Side-chain replacements in a minibinder against a cyanobacterial deaminase domain protein

The target was a CMP/dCMP-type deaminase domain-containing protein from Cyanobacteriota.

Target sequence: MEEPNLISDAANIREIYLRRSFPKGNIAIIEVRLEDGKAFGMGATSRANSPAPQPEPKSKGGQFEPAVDSHSERIMDTDAEYKVLSAIAETLEFIYNKDNNCVRGQLYLYTERKPCESCQGVINQFEQRFPEIKITISWTYPYPPSSN

Starting binder sequence: MRLEKVKLREHGSYIYAVFILVTDRGLIVVPLAIHLKTVRLSGEQGSLPKEPKIQRATRAAMDEMRRFVEEGREDLDELRELIRRAVLKEVNN

This is the structural model for those sequences.
């Protein structure tokens, strides 16, 4: 099956939720295609106005624990990837009654900017939670800001 | 296409909803959420094919969720039926 084209979906999310020009903020889009024939998608922004909400961390009953930036000591709980992966996990557990090891399929994650190392932590947690889902990651821009 | 399922639950500060449509391309899952305090709707339009019927059904479901929360209603079984009727109207049209 051909990989989905998520770039236009990201542009639509940006227009609806951010109403600002790039490069402020980031957009992440996920499309999930499960072996049982179910498919769905979700988007998120790195800002308050976002399709996927800012979730509770795992320590408070949510899906994943966001990384703490070692430099600033900020909790990275507003990243678009954190939001959208959390929303996808919530949806999957809702549909499959938390039988996560039997959920099989493909997850396509597109971000405008290359996922940072803190976002990779959430991606790793998702892979551990859903070991039979294969994640394919793509992006348009290098992690900001490069000087050009 | 036809509506297969509508599920809801309240979790944290949100009501989460999922409806599933059977289409000639397979089962399309539409996840939605509304924040109980701010009445902010989340979830809609992912990367899936943007068929007008699915877009309208999603919008109709979101409208019911917004109205439900704005009116201070609490019966999730009632909301489930409101979403079901709204989605069915769009998919049968």
């Amino acid at each position: 099956m051909e990989e989905p084209n998520l770039i236009s979906d990201a542009a639509n999310i940006r227009e609806i939720y951010l109403r600002r020009s790039f490069p402020k903020g980031n957009i992440a889009i996920i499309e999930v295609r499960l072996e049982d024939g179910k498919a769905f998608g979700m988007g998120a922004t790195s800002r308050a106005n976002s399709p996927a909400p800012q979730p509770e961390p795992k320590s408070k009953g949510g899906q994943f624990e966001p990384a703490v930036d070692s430099h600033s000591e900020r909790i990275m709980d507003t990243d678009a990837e954190y939001k959208v992966l959390s929303a996808i996990a919530e949806t999957l557990e809702f549909i499959y009654n938390k039988d996560n090891n039997c959920v099989r399929g493909q997850l396509y994650l597109y971000t405008e900017r290359k996922p940072c190392e803190s976002c990779q932590g959430v991606i790793n947690q998702f892979e551990q939670r859903f070991p039979e889902i294969k994640i394919t990651i793509s992006w348009t821009y290098p992690y900001p800001p490069s000087s050009n | 296409m036809r509506l297969e399922k509508v599920k809801l639950r309240e979790h944290g500060s949100y009501i989460y909803a999922v409806f599933i449509l059977v289409t000639d391309r397979g089962l399309i899952v539409v996840p939605l959420a509304i924040h109980l305090k701010t009445v902010r709707l989340s979830g809609e339009q992912g990367s899936l094919p943007k068929e007008p019927k699915i877009q309208r059904a999603t919008r109709a479901a979101m409208d019911e969720m917004r109205r439900f929360v704005e009116e201070g209603r609490e019966d999730l079984d009632e909301l489930r039926e409101l979403i079901r009727r709204a989605v069915l109207k769009e998919v049968n049209n």

All structures and effects on binding described here were computed rather than measured, and are at best reasonable guesses.

The first candidate carried p.Tyr14Glu in the binder's second strand, where tyrosine had rested on target Pro53. Its affinity was estimated to be close to that of the starting design, which remained the reference, the best design so far and the base for each new candidate. Glu14 made no lasting target contact, suggesting that the ring's contact with proline contributed little.

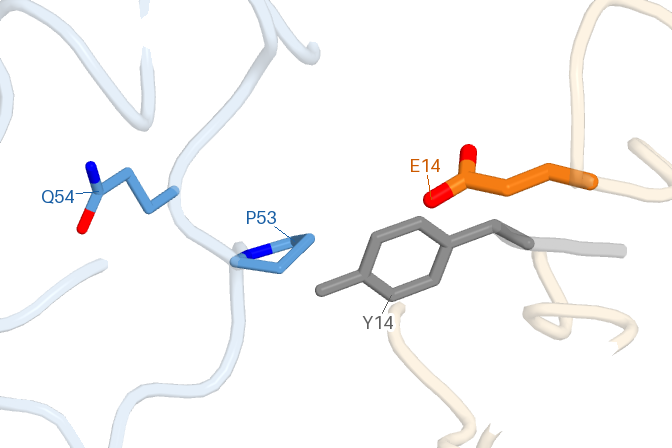
The p.Tyr14Glu site, with the old side chain in gray, the new one in orange, and target Pro53 and Gln54 in blue. Here and below, any dashes link polar atoms that lie close in one sampled model; some don't hold up in repeat predictions, and the text doesn't count them.

The second candidate combined p.Leu27His and p.Ile28Arg in the third strand. Leu27 had lain against target Lys38 and formed backbone hydrogen bonds with Gly37 and Ala39, while Ile28 only grazed target Ala39. Relative to the reference, the pair made an equivalent binder in the prediction and was not kept. All these contacts persisted, probably because backbone pairing depends little on these side chains.

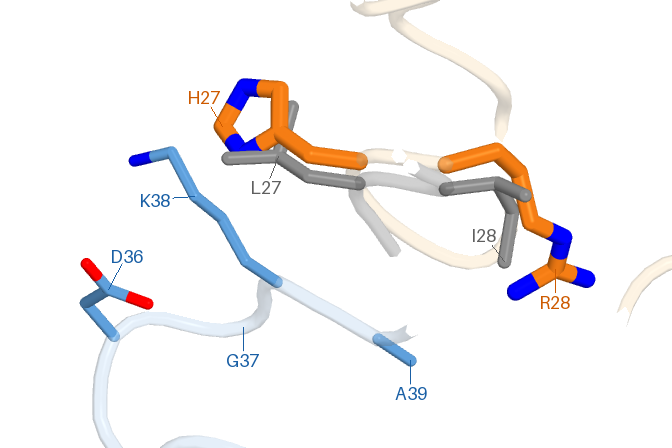
Replacements p.Leu27His and p.Ile28Arg beside target Asp36 to Ala39.

The third candidate placed p.Ser47Asp and p.Leu48Arg in a binder loop. Ser47 had hydrogen-bonded to target Glu31, and Leu48 had nestled against target Glu31, Ala39 and Phe40. With both in place, the binder was predicted to underperform the reference badly. No reliable pose emerged. An acid near Glu31 or the loss of leucine's hydrophobic packing could have been responsible.

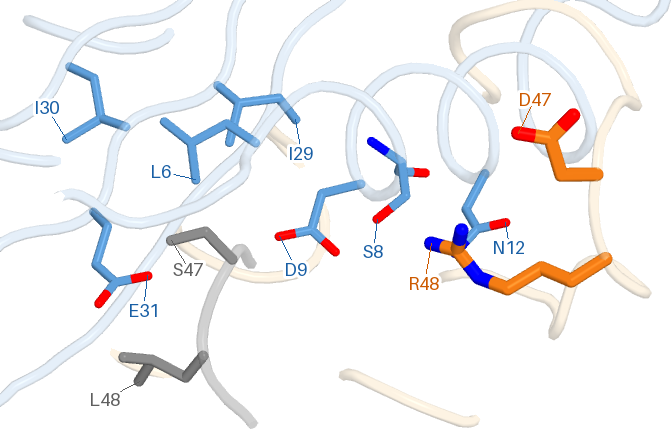
Replacements p.Ser47Asp and p.Leu48Arg, overlaid on the earlier pose, near target Asp9, Ile29 and Glu31.

The fourth candidate carried p.Arg9Tyr in the first strand, where arginine had formed a salt bridge with target Glu90 and leaned on Phe94. The replacement seemed to diminish predicted affinity. Tyr9 touched both target residues and hydrogen-bonded to Glu90, but a neutral hydroxyl was probably a poor substitute for a positive charge.

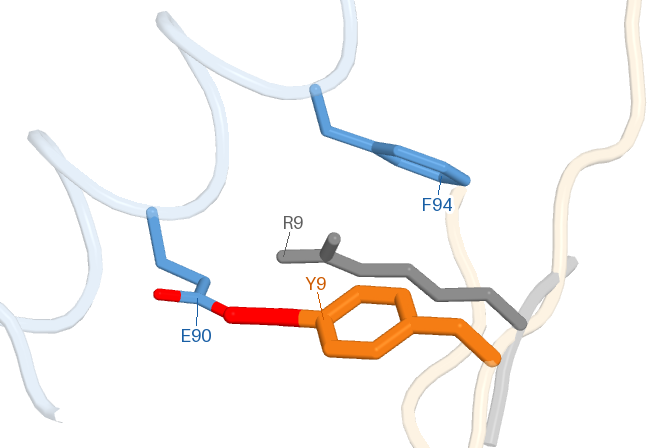
Replacement p.Arg9Tyr beside target Glu90 and Phe94.

The fifth candidate joined p.Val18Trp in the second strand with p.Ser47His in the loop. Valine had touched target Phe94, and serine had bonded to target Glu31. Set against the reference, its computed affinity came out behind. Trp18 reached target Glu90, Thr91 and Phe94, and His47 met target Gly41, but binder Lys7, Tyr16 and Pro31 each lost a contact. The bulky indole may have displaced its neighbors, although the pairing left the cause uncertain.

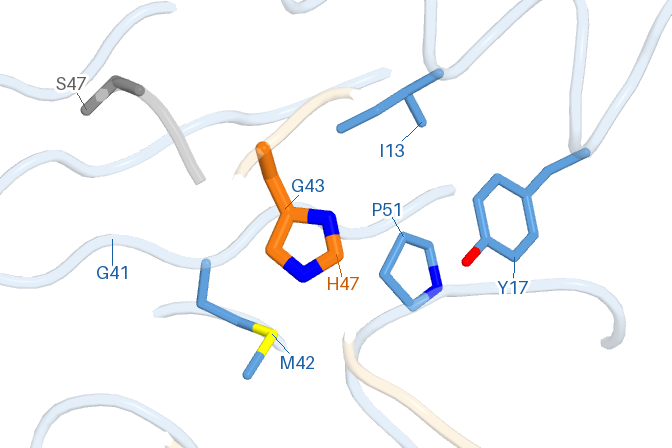
Replacement p.Ser47His near target Gly41 to Gly43, with the old binder overlaid on the new pose.

The sixth candidate introduced p.His11Lys in the first strand, where histidine had hydrogen-bonded to target Glu90. Its affinity was estimated to be higher, and it became the reference. Lys11 formed salt bridges with target Glu90 and Glu93, and binder Arg9 now reached Glu93 as well. A long, positively charged side chain apparently suited this acidic helix face better than a mostly neutral histidine.

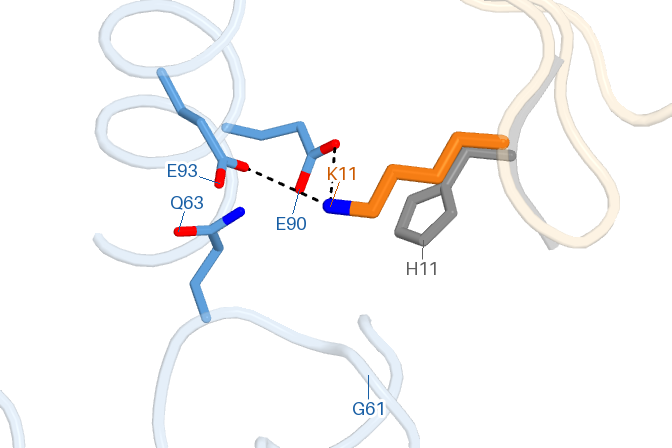
Replacement p.His11Lys near target Gln63, Glu90 and Glu93.

The seventh candidate carried p.Ala17Phe in the second strand, where alanine had only skimmed target Phe94. Relative to the reference, this made a poorer binder in the prediction. Phe17 added no real contact, while binder Arg9 lost its bridge to target Glu93 and binder Ser42 its bond to target Pro51. The ring may have disturbed the binder's own packing.

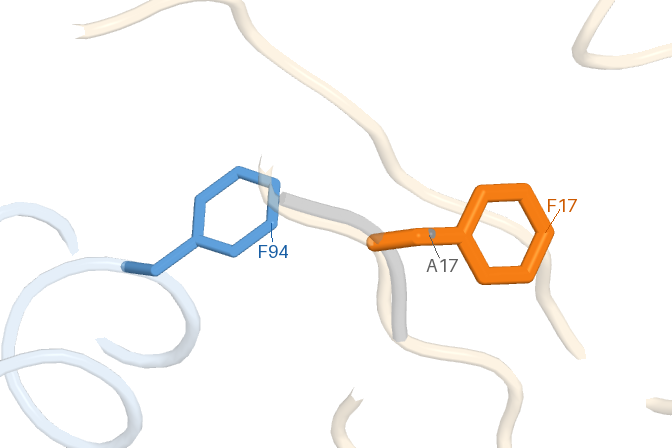
Replacement p.Ala17Phe with target Phe94.

The eighth candidate introduced p.Arg9Trp, replacing an arginine that now bridged target Glu90 and Glu93 and lay against Phe94. With tryptophan in place, the binder was predicted to fall far short of the reference. Trp9 still touched target Glu90 and Phe94, but the arginine's salt bridges vanished, as did the one from binder Lys11 to target Glu93. As with tyrosine, aromatic packing seemed unable to replace charge.

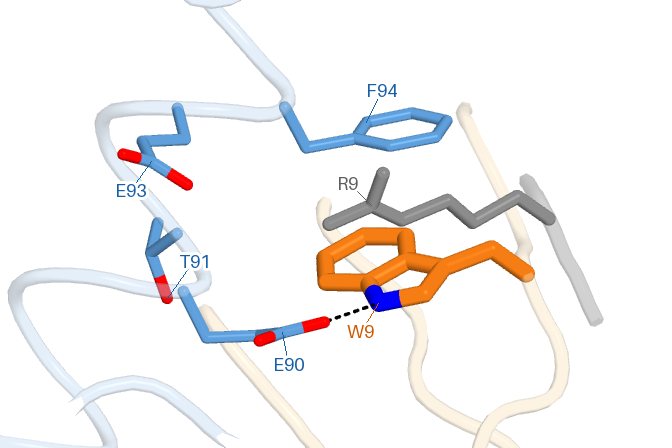
Replacement p.Arg9Trp beside target Glu90, Glu93 and Phe94.

The ninth candidate paired p.Gln45Tyr and p.Lys50Arg in the loop. Gln45 had made backbone hydrogen bonds with target Met42 and Gly43, and Lys50 a salt bridge with target Asp9. The pair seemed to leave predicted affinity intact and was not kept. Tyr45 settled against target Ile13 and Pro51, while Arg50 bridged target Asp9 and Glu31. These gains may simply have offset the lost backbone bonds.

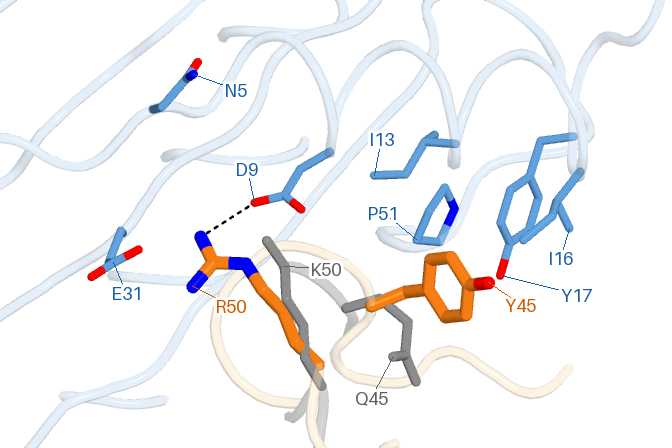
Replacements p.Gln45Tyr and p.Lys50Arg near target Asp9, Ile13, Glu31 and Pro51.

The tenth candidate carried p.Leu8Asn in the first strand, where leucine had scarcely reached target Phe94. Its computed affinity came out far behind that of the reference, and it could not be placed reliably on the target. Direct contacts did not explain this. Leucine may have supported the binder's hydrophobic core, which a polar amide would do poorly.

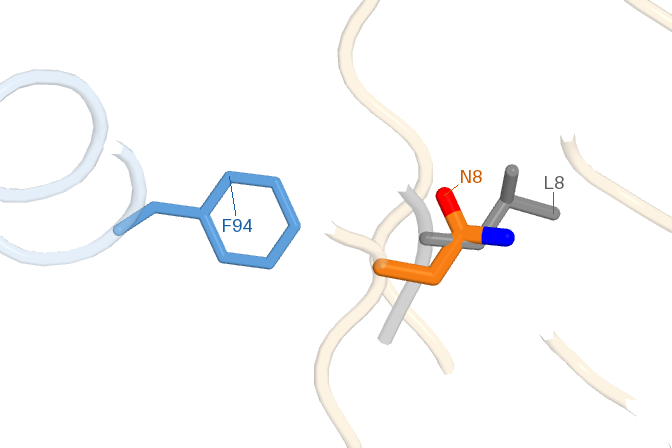
Replacement p.Leu8Asn with target Phe94.

The eleventh candidate introduced p.Val18Leu at the second-strand position resting on target Phe94. Its affinity was estimated to be higher, and it became the reference. Leu18 kept the same partner, and binder Arg40 gained a hydrogen bond to the backbone of target Ser50. The longer hydrophobic side chain probably fitted more snugly against the phenyl ring.

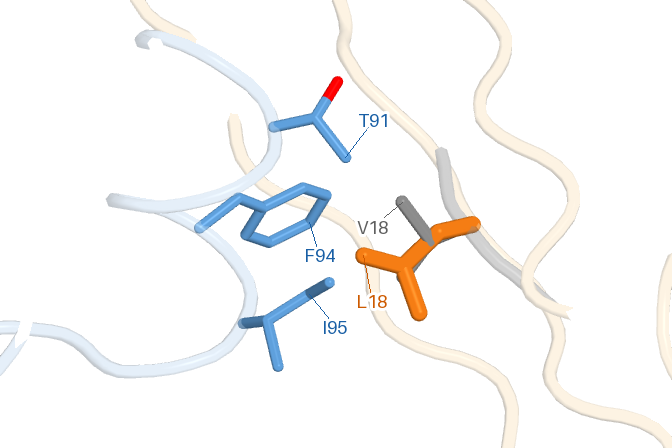
Replacement p.Val18Leu beside target Thr91, Phe94 and Ile95.

The twelfth candidate carried p.Val29Phe in the third strand. Valine had sat among target Lys38, Phe40 and Ile95, its backbone paired with Ala39. Relative to the reference, the replacement was predicted to make a much poorer binder. Phe29 kept those partners, but despite gains elsewhere, binder Leu27 lost its backbone bond to target Gly37, and binder Pro31 left target Phe40. The large ring probably wedged the paired strands apart.

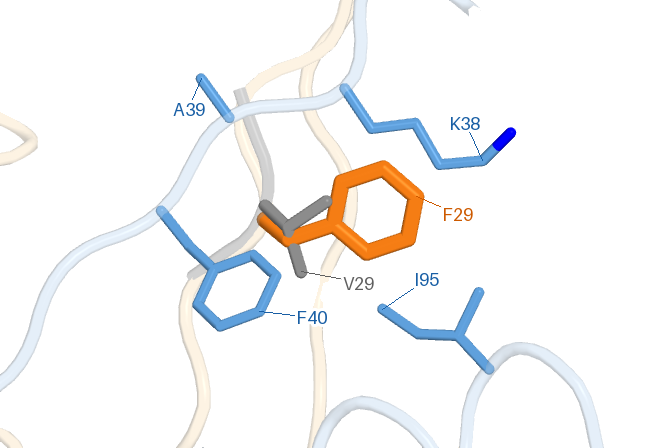
Replacement p.Val29Phe among target Lys38, Ala39, Phe40 and Ile95.

The thirteenth candidate combined p.Leu8Val in the first strand with p.Pro49Tyr in the loop. Leucine had only brushed target Phe94, and proline had no stable partner. With both in place, the binder was predicted to outbind the reference and took its place. Tyr49 lay on target Gly41 and hydrogen-bonded to its backbone, although binder Lys50 lost its bridge to target Asp9. Glycine leaves room for a ring to approach, making tyrosine a plausible contributor, but Val8, still hydrophobic and peripheral to the interface, was not tested alone.

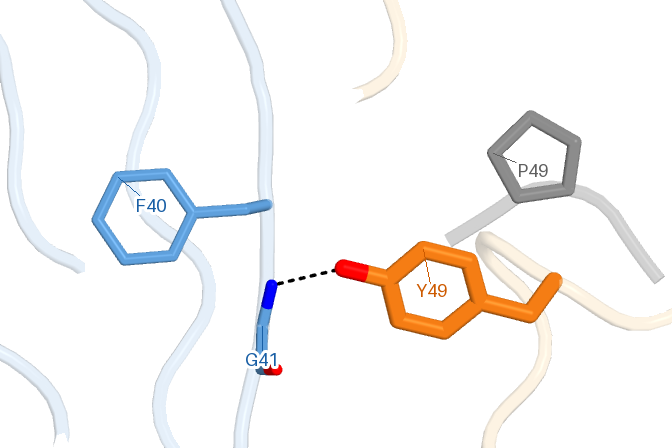
Replacement p.Pro49Tyr beside target Phe40 and Gly41.

The fourteenth candidate paired p.Lys11Glu with p.Gly46Ala. Lysine had bridged target Glu90 and Glu93, while the loop glycine had grazed target Asp9. The pair seemed to diminish predicted affinity. Ala46 remained marginal, but Glu11 put a negative charge beside target Glu90, and binder Arg9 lost its bridge to target Glu93. Repulsion was the likely cause, consistent with the earlier benefit of lysine.

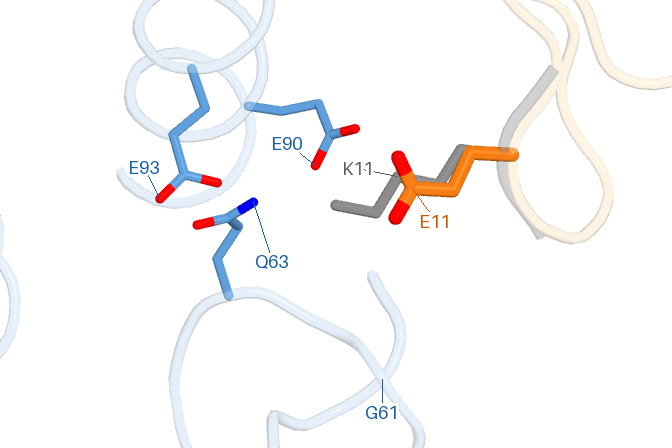
Replacement p.Lys11Glu near target Gln63, Glu90 and Glu93.

The fifteenth candidate joined p.Leu18Tyr with p.Glu44Pro. Leucine had touched target Phe94, while the loop glutamate had lain against target Gly41 and Met42 and bonded to the backbone of Met42 and Gly43. Its computed affinity came out ahead, and it became the reference. Tyr18 covered target Phe94 and Ile95. Pro44 made almost no contact, but binder Gln45 gained packing against target Ile13 and a hydrogen bond to Tyr17. Broader helix coverage, a stiffer loop, or both may have helped.

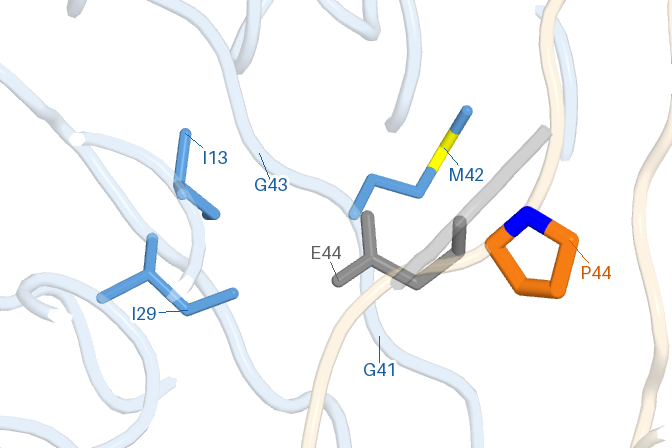
Replacement p.Glu44Pro near target Ile13 and Gly41 to Gly43.

The sixteenth candidate carried p.Leu27Arg and p.Leu48Ile. Leu27 had run along target Gly37 to Ala39, and Leu48 had touched target Glu31, Ala39 and Phe40. Relative to the reference, the pair was modelled as an equivalent binder and was not kept. Arg27 preserved the strand pairing and bonded to the backbone of target Asp36, but sat near the like charge of target Lys38. Ile48 retained only target Phe40. Gains and losses may have cancelled.

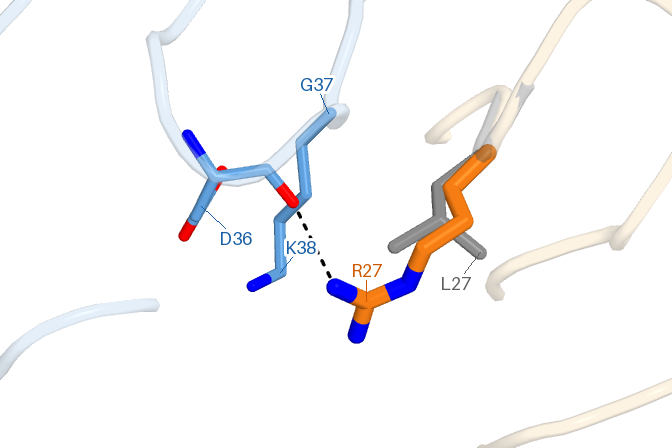
Replacement p.Leu27Arg beside target Asp36, Gly37 and Lys38.

The seventeenth candidate combined p.Gln45Tyr and p.Tyr49Leu in the loop. Gln45 had touched target Ile13, Met42, Gly43 and Pro51 and bonded to Tyr17 and Gly41, while Tyr49 had held target Gly41. With both replacements in place, the binder was predicted to underperform the reference. Tyr45 gained target Asp9 and Asn12 but lost Tyr17, and Leu49 found no lasting partner. Since p.Gln45Tyr had been tolerated in an earlier pairing, losing Tyr49 was the likelier cause, though the loop had changed in between.

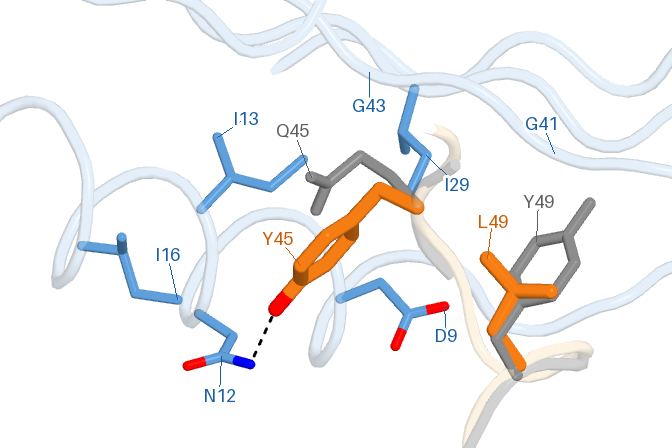
Replacements p.Gln45Tyr and p.Tyr49Leu near target Asp9, Asn12, Ile13 and Gly41.

The eighteenth candidate carried p.Ser47His alone, at a loop serine whose backbone now bonded to target Asp9. The replacement seemed to leave predicted affinity intact and was not kept. His47 retained that bond and added others to target Asp9 and Glu31, which perhaps gained little over bonds to water. This also hinted that tryptophan had hindered the fifth candidate, albeit in a different background.

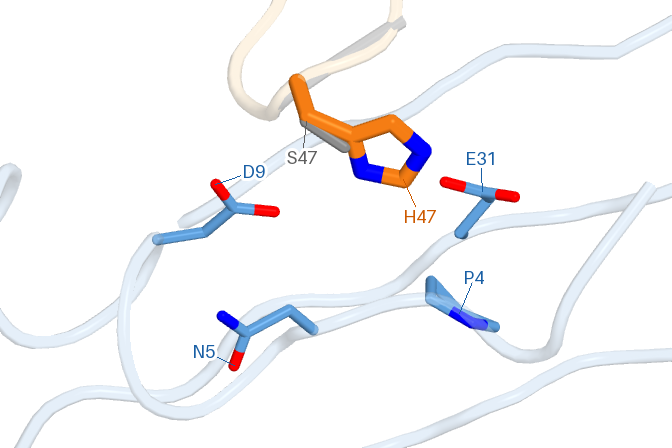
Replacement p.Ser47His near target Asp9 and Glu31.

The best design overall was the fifteenth candidate, which was predicted to bind far better than the starting design. It differed from the start by p.Leu8Val, p.His11Lys, p.Val18Tyr, p.Glu44Pro and p.Pro49Tyr.

Final binder sequence: MRLEKVKVREKGSYIYAYFILVTDRGLIVVPLAIHLKTVRLSGPQGSLYKEPKIQRATRAAMDEMRRFVEEGREDLDELRELIRRAVLKEVNN

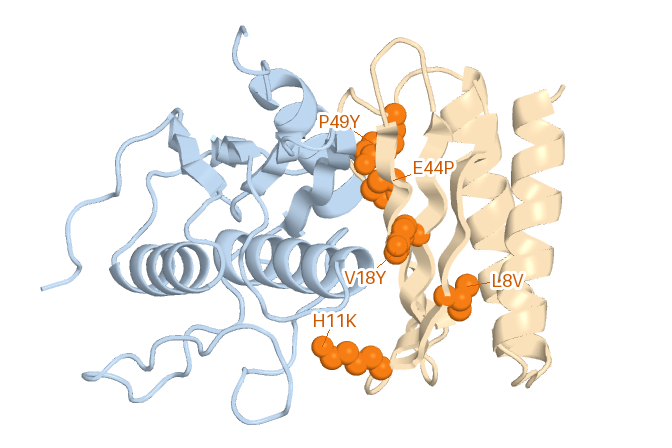
The final complex, with the target in pale blue, the binder in pale orange, and side chains that differ from the start as orange spheres.

Against this target, the predictions favored positive side chains at binder positions 9 and 11, facing target Glu90 and Glu93. At binder position 18, over target Phe94, they favored leucine, or tyrosine together with Pro44. Binder positions 27 and 29 paired with the target's backbone at Gly37 and Ala39, with the former tolerating varied side chains and the latter preferring compact valine. The favored binder loop held Gln45 against target Ile13 and Tyr17, a hydrophobic residue at 48 against target Phe40, and Tyr49 over target Gly41.

The predictions disfavored aromatic rings at binder positions 9, 17 and 29, and polar asparagine in place of a hydrophobic residue at 8. On the less certain evidence of paired replacements, they also argued against an acid at 11, tryptophan at 18, aspartate at 47 with arginine at 48, and the loss of Tyr49.